Client: The target is the HTH-type transcriptional regulator ImmR from Ruminiclostridium.

Target sequence: MNIGENLKYLRIQRNMTQKEIAKILGVATNTYTQYETNYRQPDIGTLVKLADYYMISLDILVGRMKFTA

Starting nanobody sequence: QVQLQESGGGLVQAGGSLTLSCAVSGLTGRDIIYGWFRQAPGKEREFVAAILLVLGYTYYTDSVKGRFTISRDNAKNTVFLQMNSLKPEDTAVYYCAALTSPYFTDLSDESNYDYWGQGTQVTVSS

A model of the two together, with the target as the first chain:
């Protein structure tokens, strides 16, 4: 799963700082930075907040896609 | 009303290049996967490539890897298929498609795509 990379991509596409996203989530900026680097995993509640904020499914957010070709 | 319209097909010599475009209108969601499929005469329609709109991840069938590139232009709601090093076996009608409710979905399975274009013919001569 590519959670940290997906979070970074989504944030950059909106021209937002890590501090701005951290404020939306109610976490310290360093905690959010650790999510983007995969050093720390967001809990389920934080993932739901992120999915709701970006208006995408949890499957897209965490990179849970199936491909069988 | 959702519409997908392919363009850019034509006749090209083997080894040549061609860019297909798919103009998309009427889709406003972010959980969208765009795909390219192709159907050669007498064969079943087969998956070529897909792109996840919001994250830009790309997926390819093995026979086109390294030769084809799927991309999108978010500003114009357009999906592209760049086809390089074309071979006669790439001759087919190419269709773009949209999958608008992905939930742990097989991206290569055409039955999961909700909207389809009319197709554009690509003919690769030897």
């Amino acid at each position: 799963m590519n959670i940290g990379e997906n979070l970074k991509y989504l944030r950059i596409q909106r021209n937002m700082t890590q501090k701005e996203i951290a404020k939306i989530l109610g976490v310290a900026t360093n905690t959010y930075t650790q999510y983007e680097t995969n050093y720390r995993q967001p809990d389920i509640g934080t993932l739901v907040k992120l999915a709701d904020y970006y208006m995408i499914s949890l499957d897209i957010l965490v990179g849970r896609m199936k491909f069988t070709a | 009303q959702v519409q997908l319209q392919e363009s850019g097909g034509g006749l090209v010599q083997a080894g040549g290049s061609l860019t297909l475009s798919c103009a998309v209108s009427g889709l406003t969601g972010r959980d969208i996967i765009y795909g390219w499929f192709r159907q050669a005469p007498g064969k079943e329609r087969e998956f070529v490539a897909a792109i996840l709109l919001v994250l830009g991840y790309t997926y390819y069938t093995d026979s086109v890897k390294g030769r084809f590139t799927i991309s999108r232009d978010n500003a114009k709601n357009t999906v592209f298929l760049q086809m390089n090093s074309l071979k006669p076996e790439d001759t087919a009608v190419y269709y773009c498609a949209a999958l608008t409710s992905p939930y742990f979905t097989d991206l290569s399975d055409e039955s999961n795509y909700d909207y389809w274009g009319q197709g554009t013919q690509v003919t690769v001569s030897s």

Consultant: Every structure and outcome discussed here is a computational prediction, not a measurement.

Client: Numbering each chain sequentially, the first trial is p.Ile33Val, in the binder's CDR1 loop. How does it fare?

Consultant: The calculation strongly favors it, and it becomes the running best. Both side chains only graze target Met65. Elsewhere, binder Asp106 gains packing against target Thr68, while binder Asp31 loses a hydrogen bond to target Ser57. These small changes do not explain so large a gain.

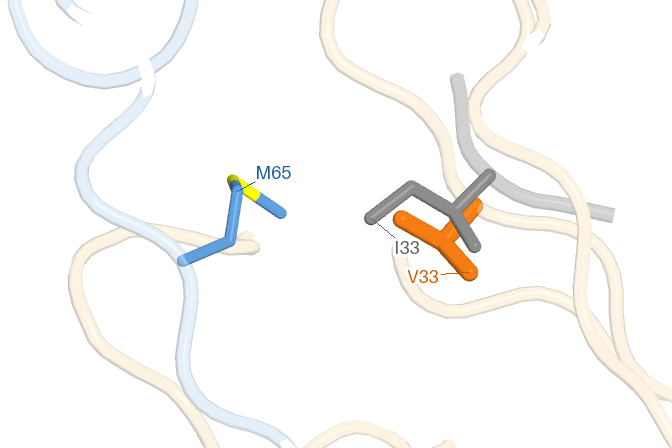
The p.Ile33Val swap beside target Met65, with the old side chain in gray, the new in orange and the target in blue. In every panel, a dashed line is a polar contact in that particular model; some don't hold up in repeat predictions, and the text doesn't count them.

Client: What about p.Asp106Leu, in CDR3?

Consultant: That swap is strongly disfavored. Aspartate lies against target Lys66 and Thr68 and hydrogen-bonds to both the backbone and side chain of Thr68. Leucine still touches Thr68, but its hydrocarbon side chain cannot make those bonds. The backbone hydrogen bond from binder Leu107 to target Lys66 also goes, suggesting that Asp106 helps hold this stretch in place.

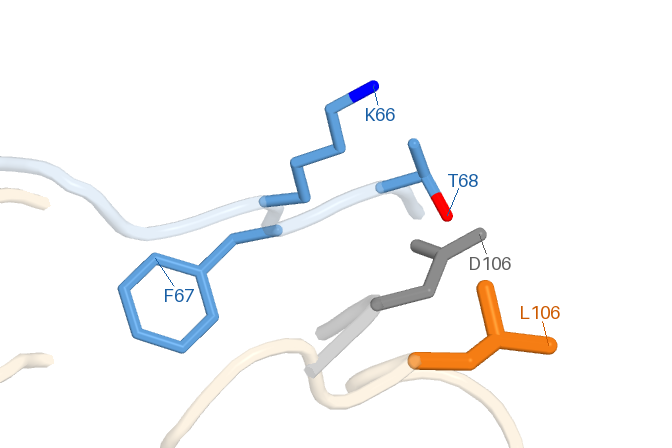
The p.Asp106Leu swap with target Lys66, Phe67 and Thr68.

Client: How does p.Leu52Asn, in CDR2, compare?

Consultant: It is disfavored by a wide margin. Leucine rests against target Ile60, whereas the asparagine variant cannot be placed reliably on the target. A polar amide probably suits this hydrophobic spot poorly.

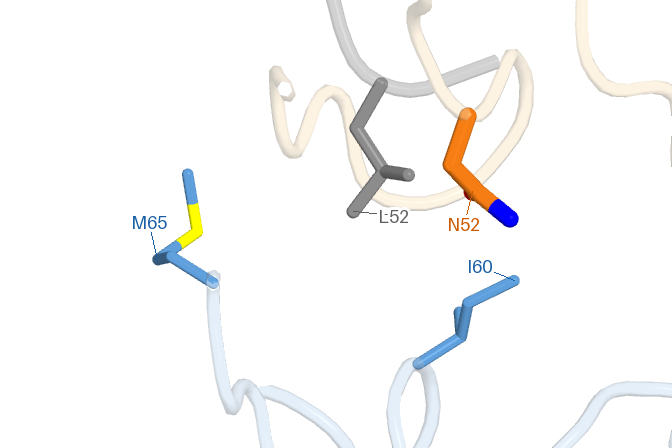
The p.Leu52Asn swap with target Ile60 and Met65.

Client: And p.Arg30Val, in CDR1?

Consultant: The calculation strongly disfavors it. Arginine lies along target Met55 and hydrogen-bonds to the backbone of target Tyr54 and Met55. Valine only brushes target Met55 and Ile56, so the likely cost is lost reach and hydrogen bonding.

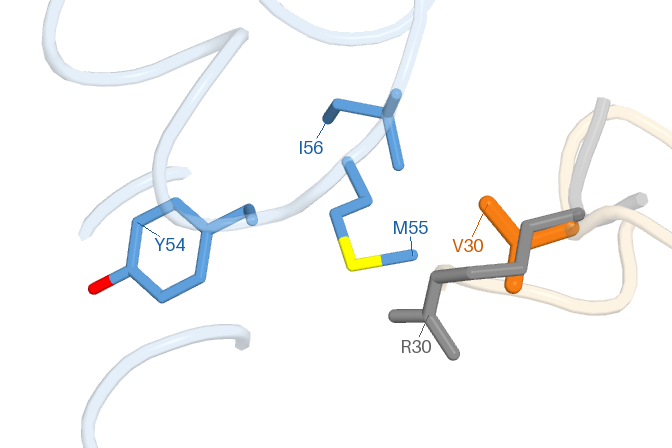
The p.Arg30Val swap with target Tyr54, Met55 and Ile56.

Client: What happens with p.Phe104Trp + p.Leu107Ile, both in CDR3?

Consultant: The pair is favored and joins Val33 in the running best. Phenylalanine touches target Arg64, while the larger tryptophan ring spans Arg64, Met65 and Lys66. Isoleucine keeps the backbone hydrogen bond to target Lys66 and trades leucine's contact with target Met65 for Phe67. Binder Leu52 also picks up Met65. Broader coverage of this target loop plausibly helps, but neither swap can be credited alone.

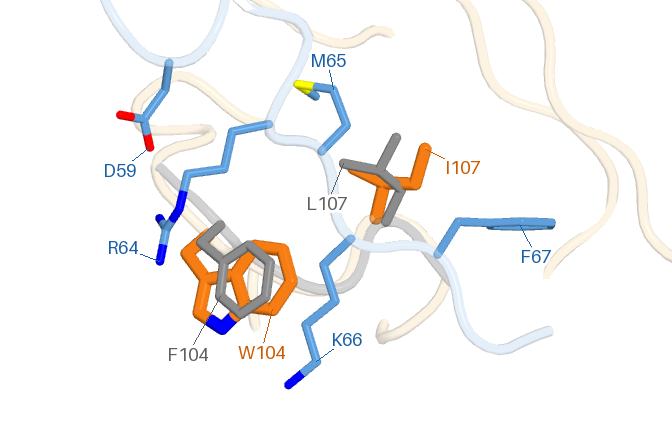
The p.Phe104Trp + p.Leu107Ile swaps with target Asp59, Arg64, Met65, Lys66 and Phe67.

Client: What does p.Asp31Asn do in CDR1?

Consultant: It is disfavored, so Asp31 stays. Asparagine still touches target Ile56 and Ile60 and bonds to the backbone of target Ser57, but loses the packing and side-chain hydrogen bond with that serine. Binder Tyr103 loses its Ser57 contact too. A carboxylate may be better at engaging the serine's backbone and hydroxyl together.

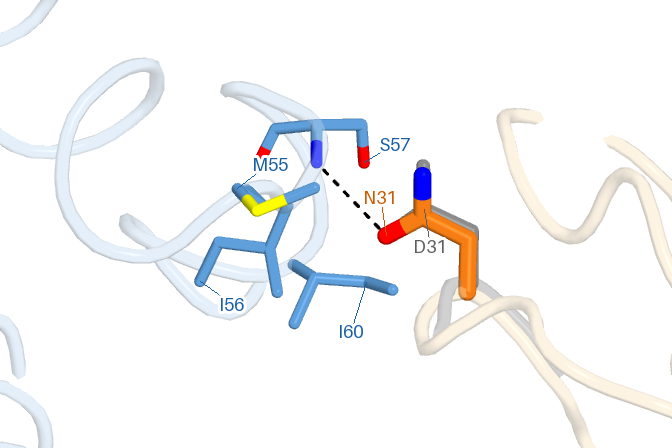
The p.Asp31Asn swap with target Met55, Ile56, Ser57 and Ile60.

Client: And p.Tyr57Gln, in CDR2?

Consultant: This trial is strongly disfavored. Glutamine keeps a hydrogen bond to target Asn6 and reaches target Met1, but lacks the ring's packing against Asn6. Binder Leu55 loses target Tyr9, and CDR3 contacts rearrange, with Pro102 meeting target Ile60 and Met65 as Trp104 leaves Met65. The hydrogen bond alone seems insufficient to replace tyrosine.

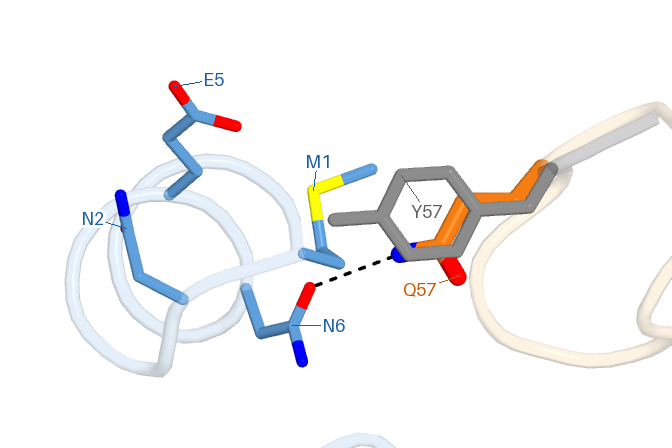
The p.Tyr57Gln swap with target Met1, Asn2, Glu5 and Asn6.

Client: How about p.Thr105Val, in CDR3?

Consultant: The calculation favors it, and Val105 is carried into the running best. A methyl replaces a hydroxyl with little change of shape, and either residue only skims target Lys66. The contacts offer no explanation for the gain.

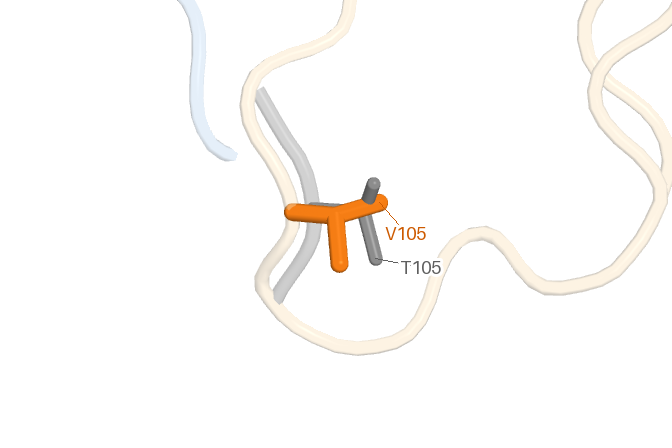
The p.Thr105Val swap, with no target residue near enough to be drawn.

Client: What comes of p.Asp106Arg, in CDR3?

Consultant: It is heavily disfavored, and the model finds no dependable arrangement for the complex. Aspartate accepts hydrogen bonds from target Thr68 and sits against the positively charged target Lys66. A long, positive hydrogen-bond donor is presumably a poor match for that setting.

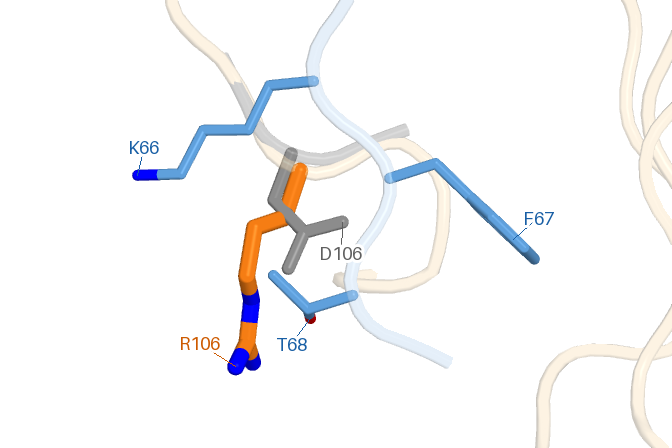
The p.Asp106Arg variant overlaid on the earlier design's pose, with target Lys66, Phe67 and Thr68.

Client: And p.Leu55His, in CDR2?

Consultant: The calculation disfavors it strongly. Leucine nestles among target Asn6, Leu10 and Ile60, while histidine holds no consistent contact. The binder shifts, bringing its Tyr57 against target Ile56 and Ser57 and breaking the bond from its Arg30 to target Tyr54. The more polar ring appears ill suited to this largely hydrophobic patch.

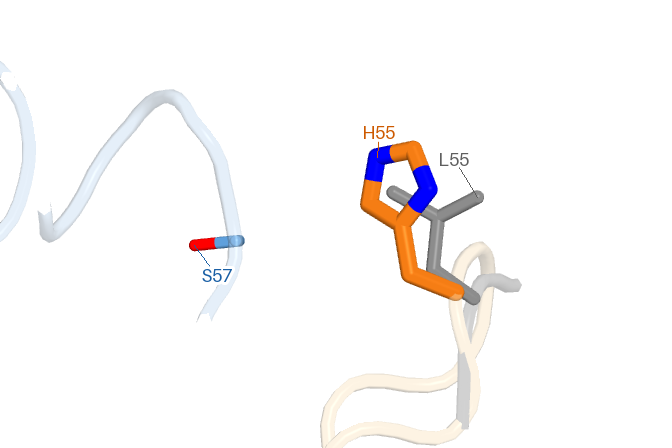
The p.Leu55His swap with target Ser57, the earlier binder overlaid on the variant's pose.

Client: Where does p.Asp106Gly, in CDR3, land?

Consultant: It is strongly disfavored, with no trustworthy placement on the target. Glycine removes the side chain that bonds to target Thr68 and may loosen the loop. Leucine, arginine and glycine differ widely, so their shared result points to the missing carboxylate.

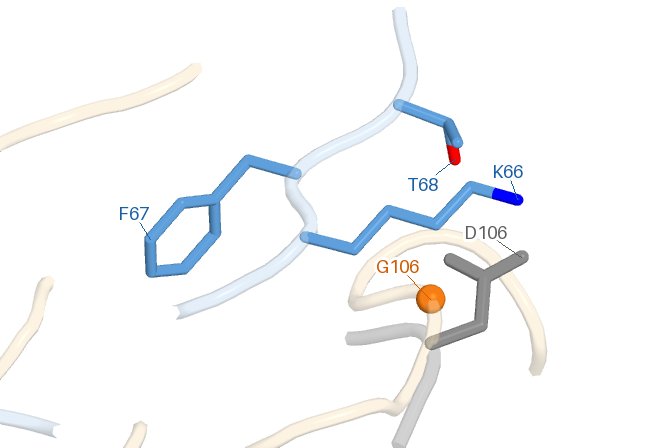
The p.Asp106Gly swap with target Lys66, Phe67 and Thr68.

Client: What about p.Leu55Ile, in CDR2?

Consultant: This swap is disfavored by a large margin, and the binder's position becomes uncertain. Isoleucine matches leucine in size and is also hydrophobic, but branches nearer the backbone. Taken with histidine, it suggests that the patch at target Asn6, Leu10 and Ile60 selects for shape as well as hydrophobicity.

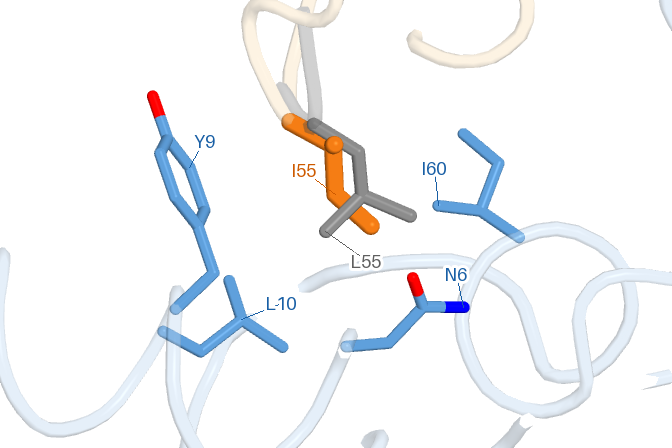
The p.Leu55Ile swap with target Asn6, Tyr9, Leu10 and Ile60.

Client: How does the framework swap p.Tyr59Ala do?

Consultant: The calculation strongly disfavors it. Tyrosine leans on target Phe67; alanine still touches Phe67 and adds target Thr68. Around it, binder Val33 and Leu52 gain contact with Phe67, binder Phe47 loses it, and binder Asp106 loses its hydrogen bonds to Thr68. The tyrosine ring may position the target's tail for those bonds.

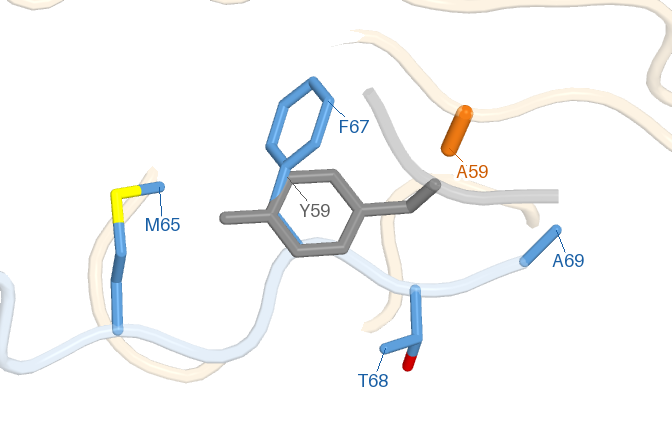
The p.Tyr59Ala swap with target Met65, Phe67, Thr68 and Ala69.

Client: And p.Ile107Tyr, in CDR3?

Consultant: It is disfavored, so Ile107 remains. The backbone bond to target Lys66 survives, but the side chain meets target Met65 instead of Phe67. New contacts from binder Tyr57 to Met65 and binder Tyr103 to target Asp59 do not compensate. A compact aliphatic residue may fit better here.

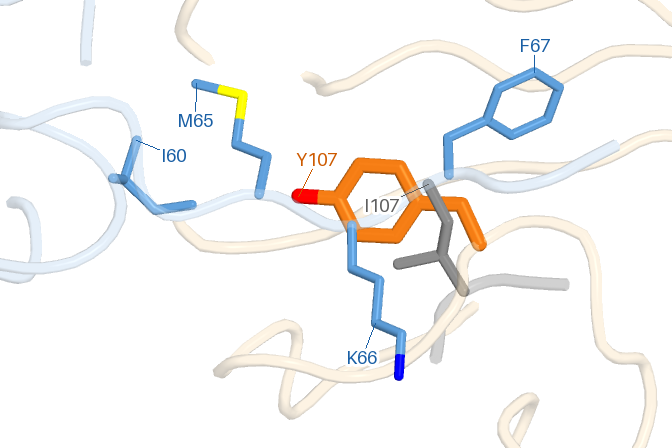
The p.Ile107Tyr swap with target Ile60, Met65, Lys66 and Phe67.

Client: What is the result for p.Ser108Gly, in CDR3?

Consultant: It is neither favored nor disfavored to any clear degree, and the running best keeps Ser108. Serine touches target Phe67 and Ala69 and bonds to the Ala69 backbone, while glycine merely grazes Phe67. Those contacts apparently add little.

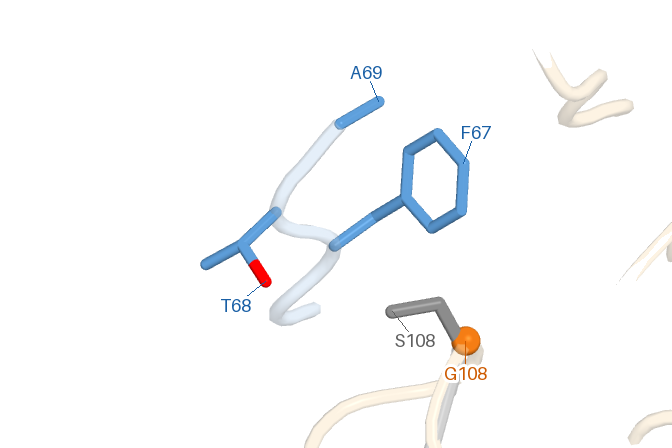
The p.Ser108Gly swap with target Phe67, Thr68 and Ala69.

Client: How about p.Tyr57Arg + p.Trp104Tyr, in CDR2 and CDR3?

Consultant: Together they are strongly disfavored. Yet arginine retains the hydrogen bond to target Asn6, and the new tyrosine still spans target Arg64, Met65 and Lys66. The contacts leave the drop unexplained, and it cannot be assigned to either swap.

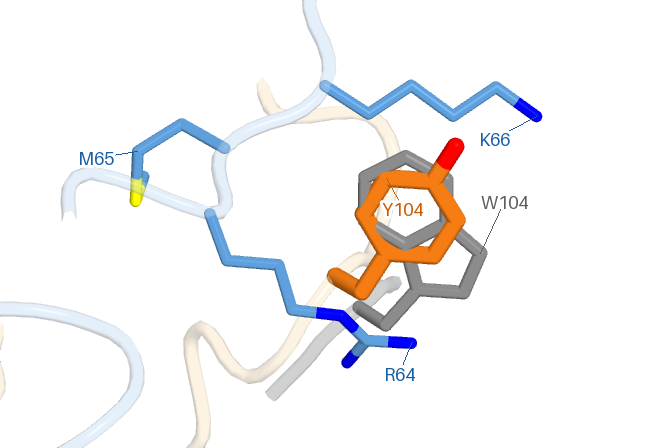
The p.Trp104Tyr swap with target Arg64, Met65 and Lys66.

Client: What does p.Arg30Val do in CDR1 of the current running best?

Consultant: The calculation disfavors it here as well. Valine only brushes target Met55 and Ile56, giving up arginine's Met55 packing and its bond to the target Tyr54 backbone. Binder Asp31 also loses packing against target Ser57. Removing a positive charge near target Arg14 seemingly does not repay those losses.

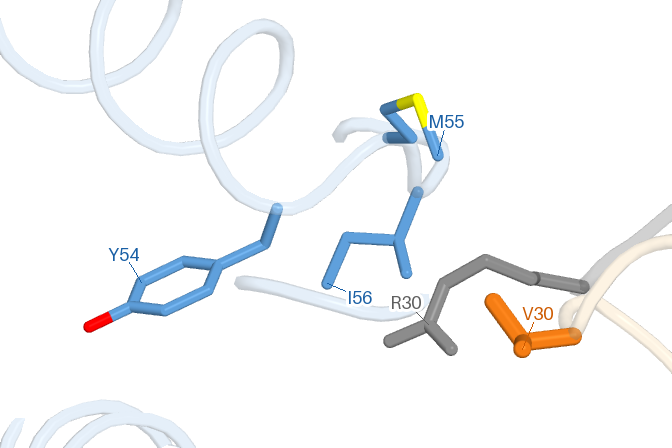
The p.Arg30Val swap beside target Tyr54, Met55 and Ile56.

Client: Which design is best overall?

Consultant: It is p.Ile33Val + p.Phe104Trp + p.Thr105Val + p.Leu107Ile, which is strongly favored over the start and has a confidently predicted interface.

Final sequence: QVQLQESGGGLVQAGGSLTLSCAVSGLTGRDIVYGWFRQAPGKEREFVAAILLVLGYTYYTDSVKGRFTISRDNAKNTVFLQMNSLKPEDTAVYYCAALTSPYWVDISDESNYDYWGQGTQVTVSS

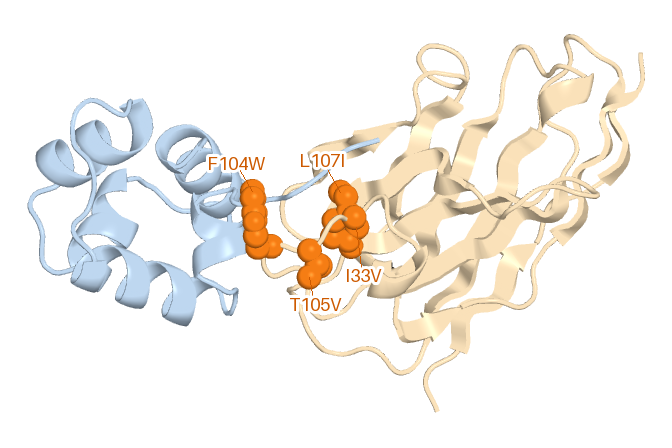
The whole final complex, with the target pale blue, the binder pale orange and side chains that differ from the start as orange spheres.

Client: What does this target want from a binder?

Consultant: Along the target's tail, from Arg64 to Ala69, the predictions favor binder Asp106 for hydrogen bonds to Thr68 and the ring of binder Tyr59 against Phe67. They also favor binder Trp104 and Ile107 as a pair, giving broad packing alongside a backbone bond to target Lys66.

On the target's helices, they favor leucines at binder positions 52 and 55 around Ile60, and tyrosine at binder position 57 beside Asn6. Along target Tyr54 to Ser57, they favor the long reach of binder Arg30 and the carboxylate of binder Asp31. Valine is preferred at binder positions 33 and 105 for unclear reasons, while 108 tolerates glycine.

The predictions argue against replacing either aspartate, making the CDR2 leucines polar, shortening Arg30, removing the rings at 57 or 59, or putting tyrosine at 107. Even a change of branching at Leu55 is strongly disfavored, so chemical similarity alone is a poor guide.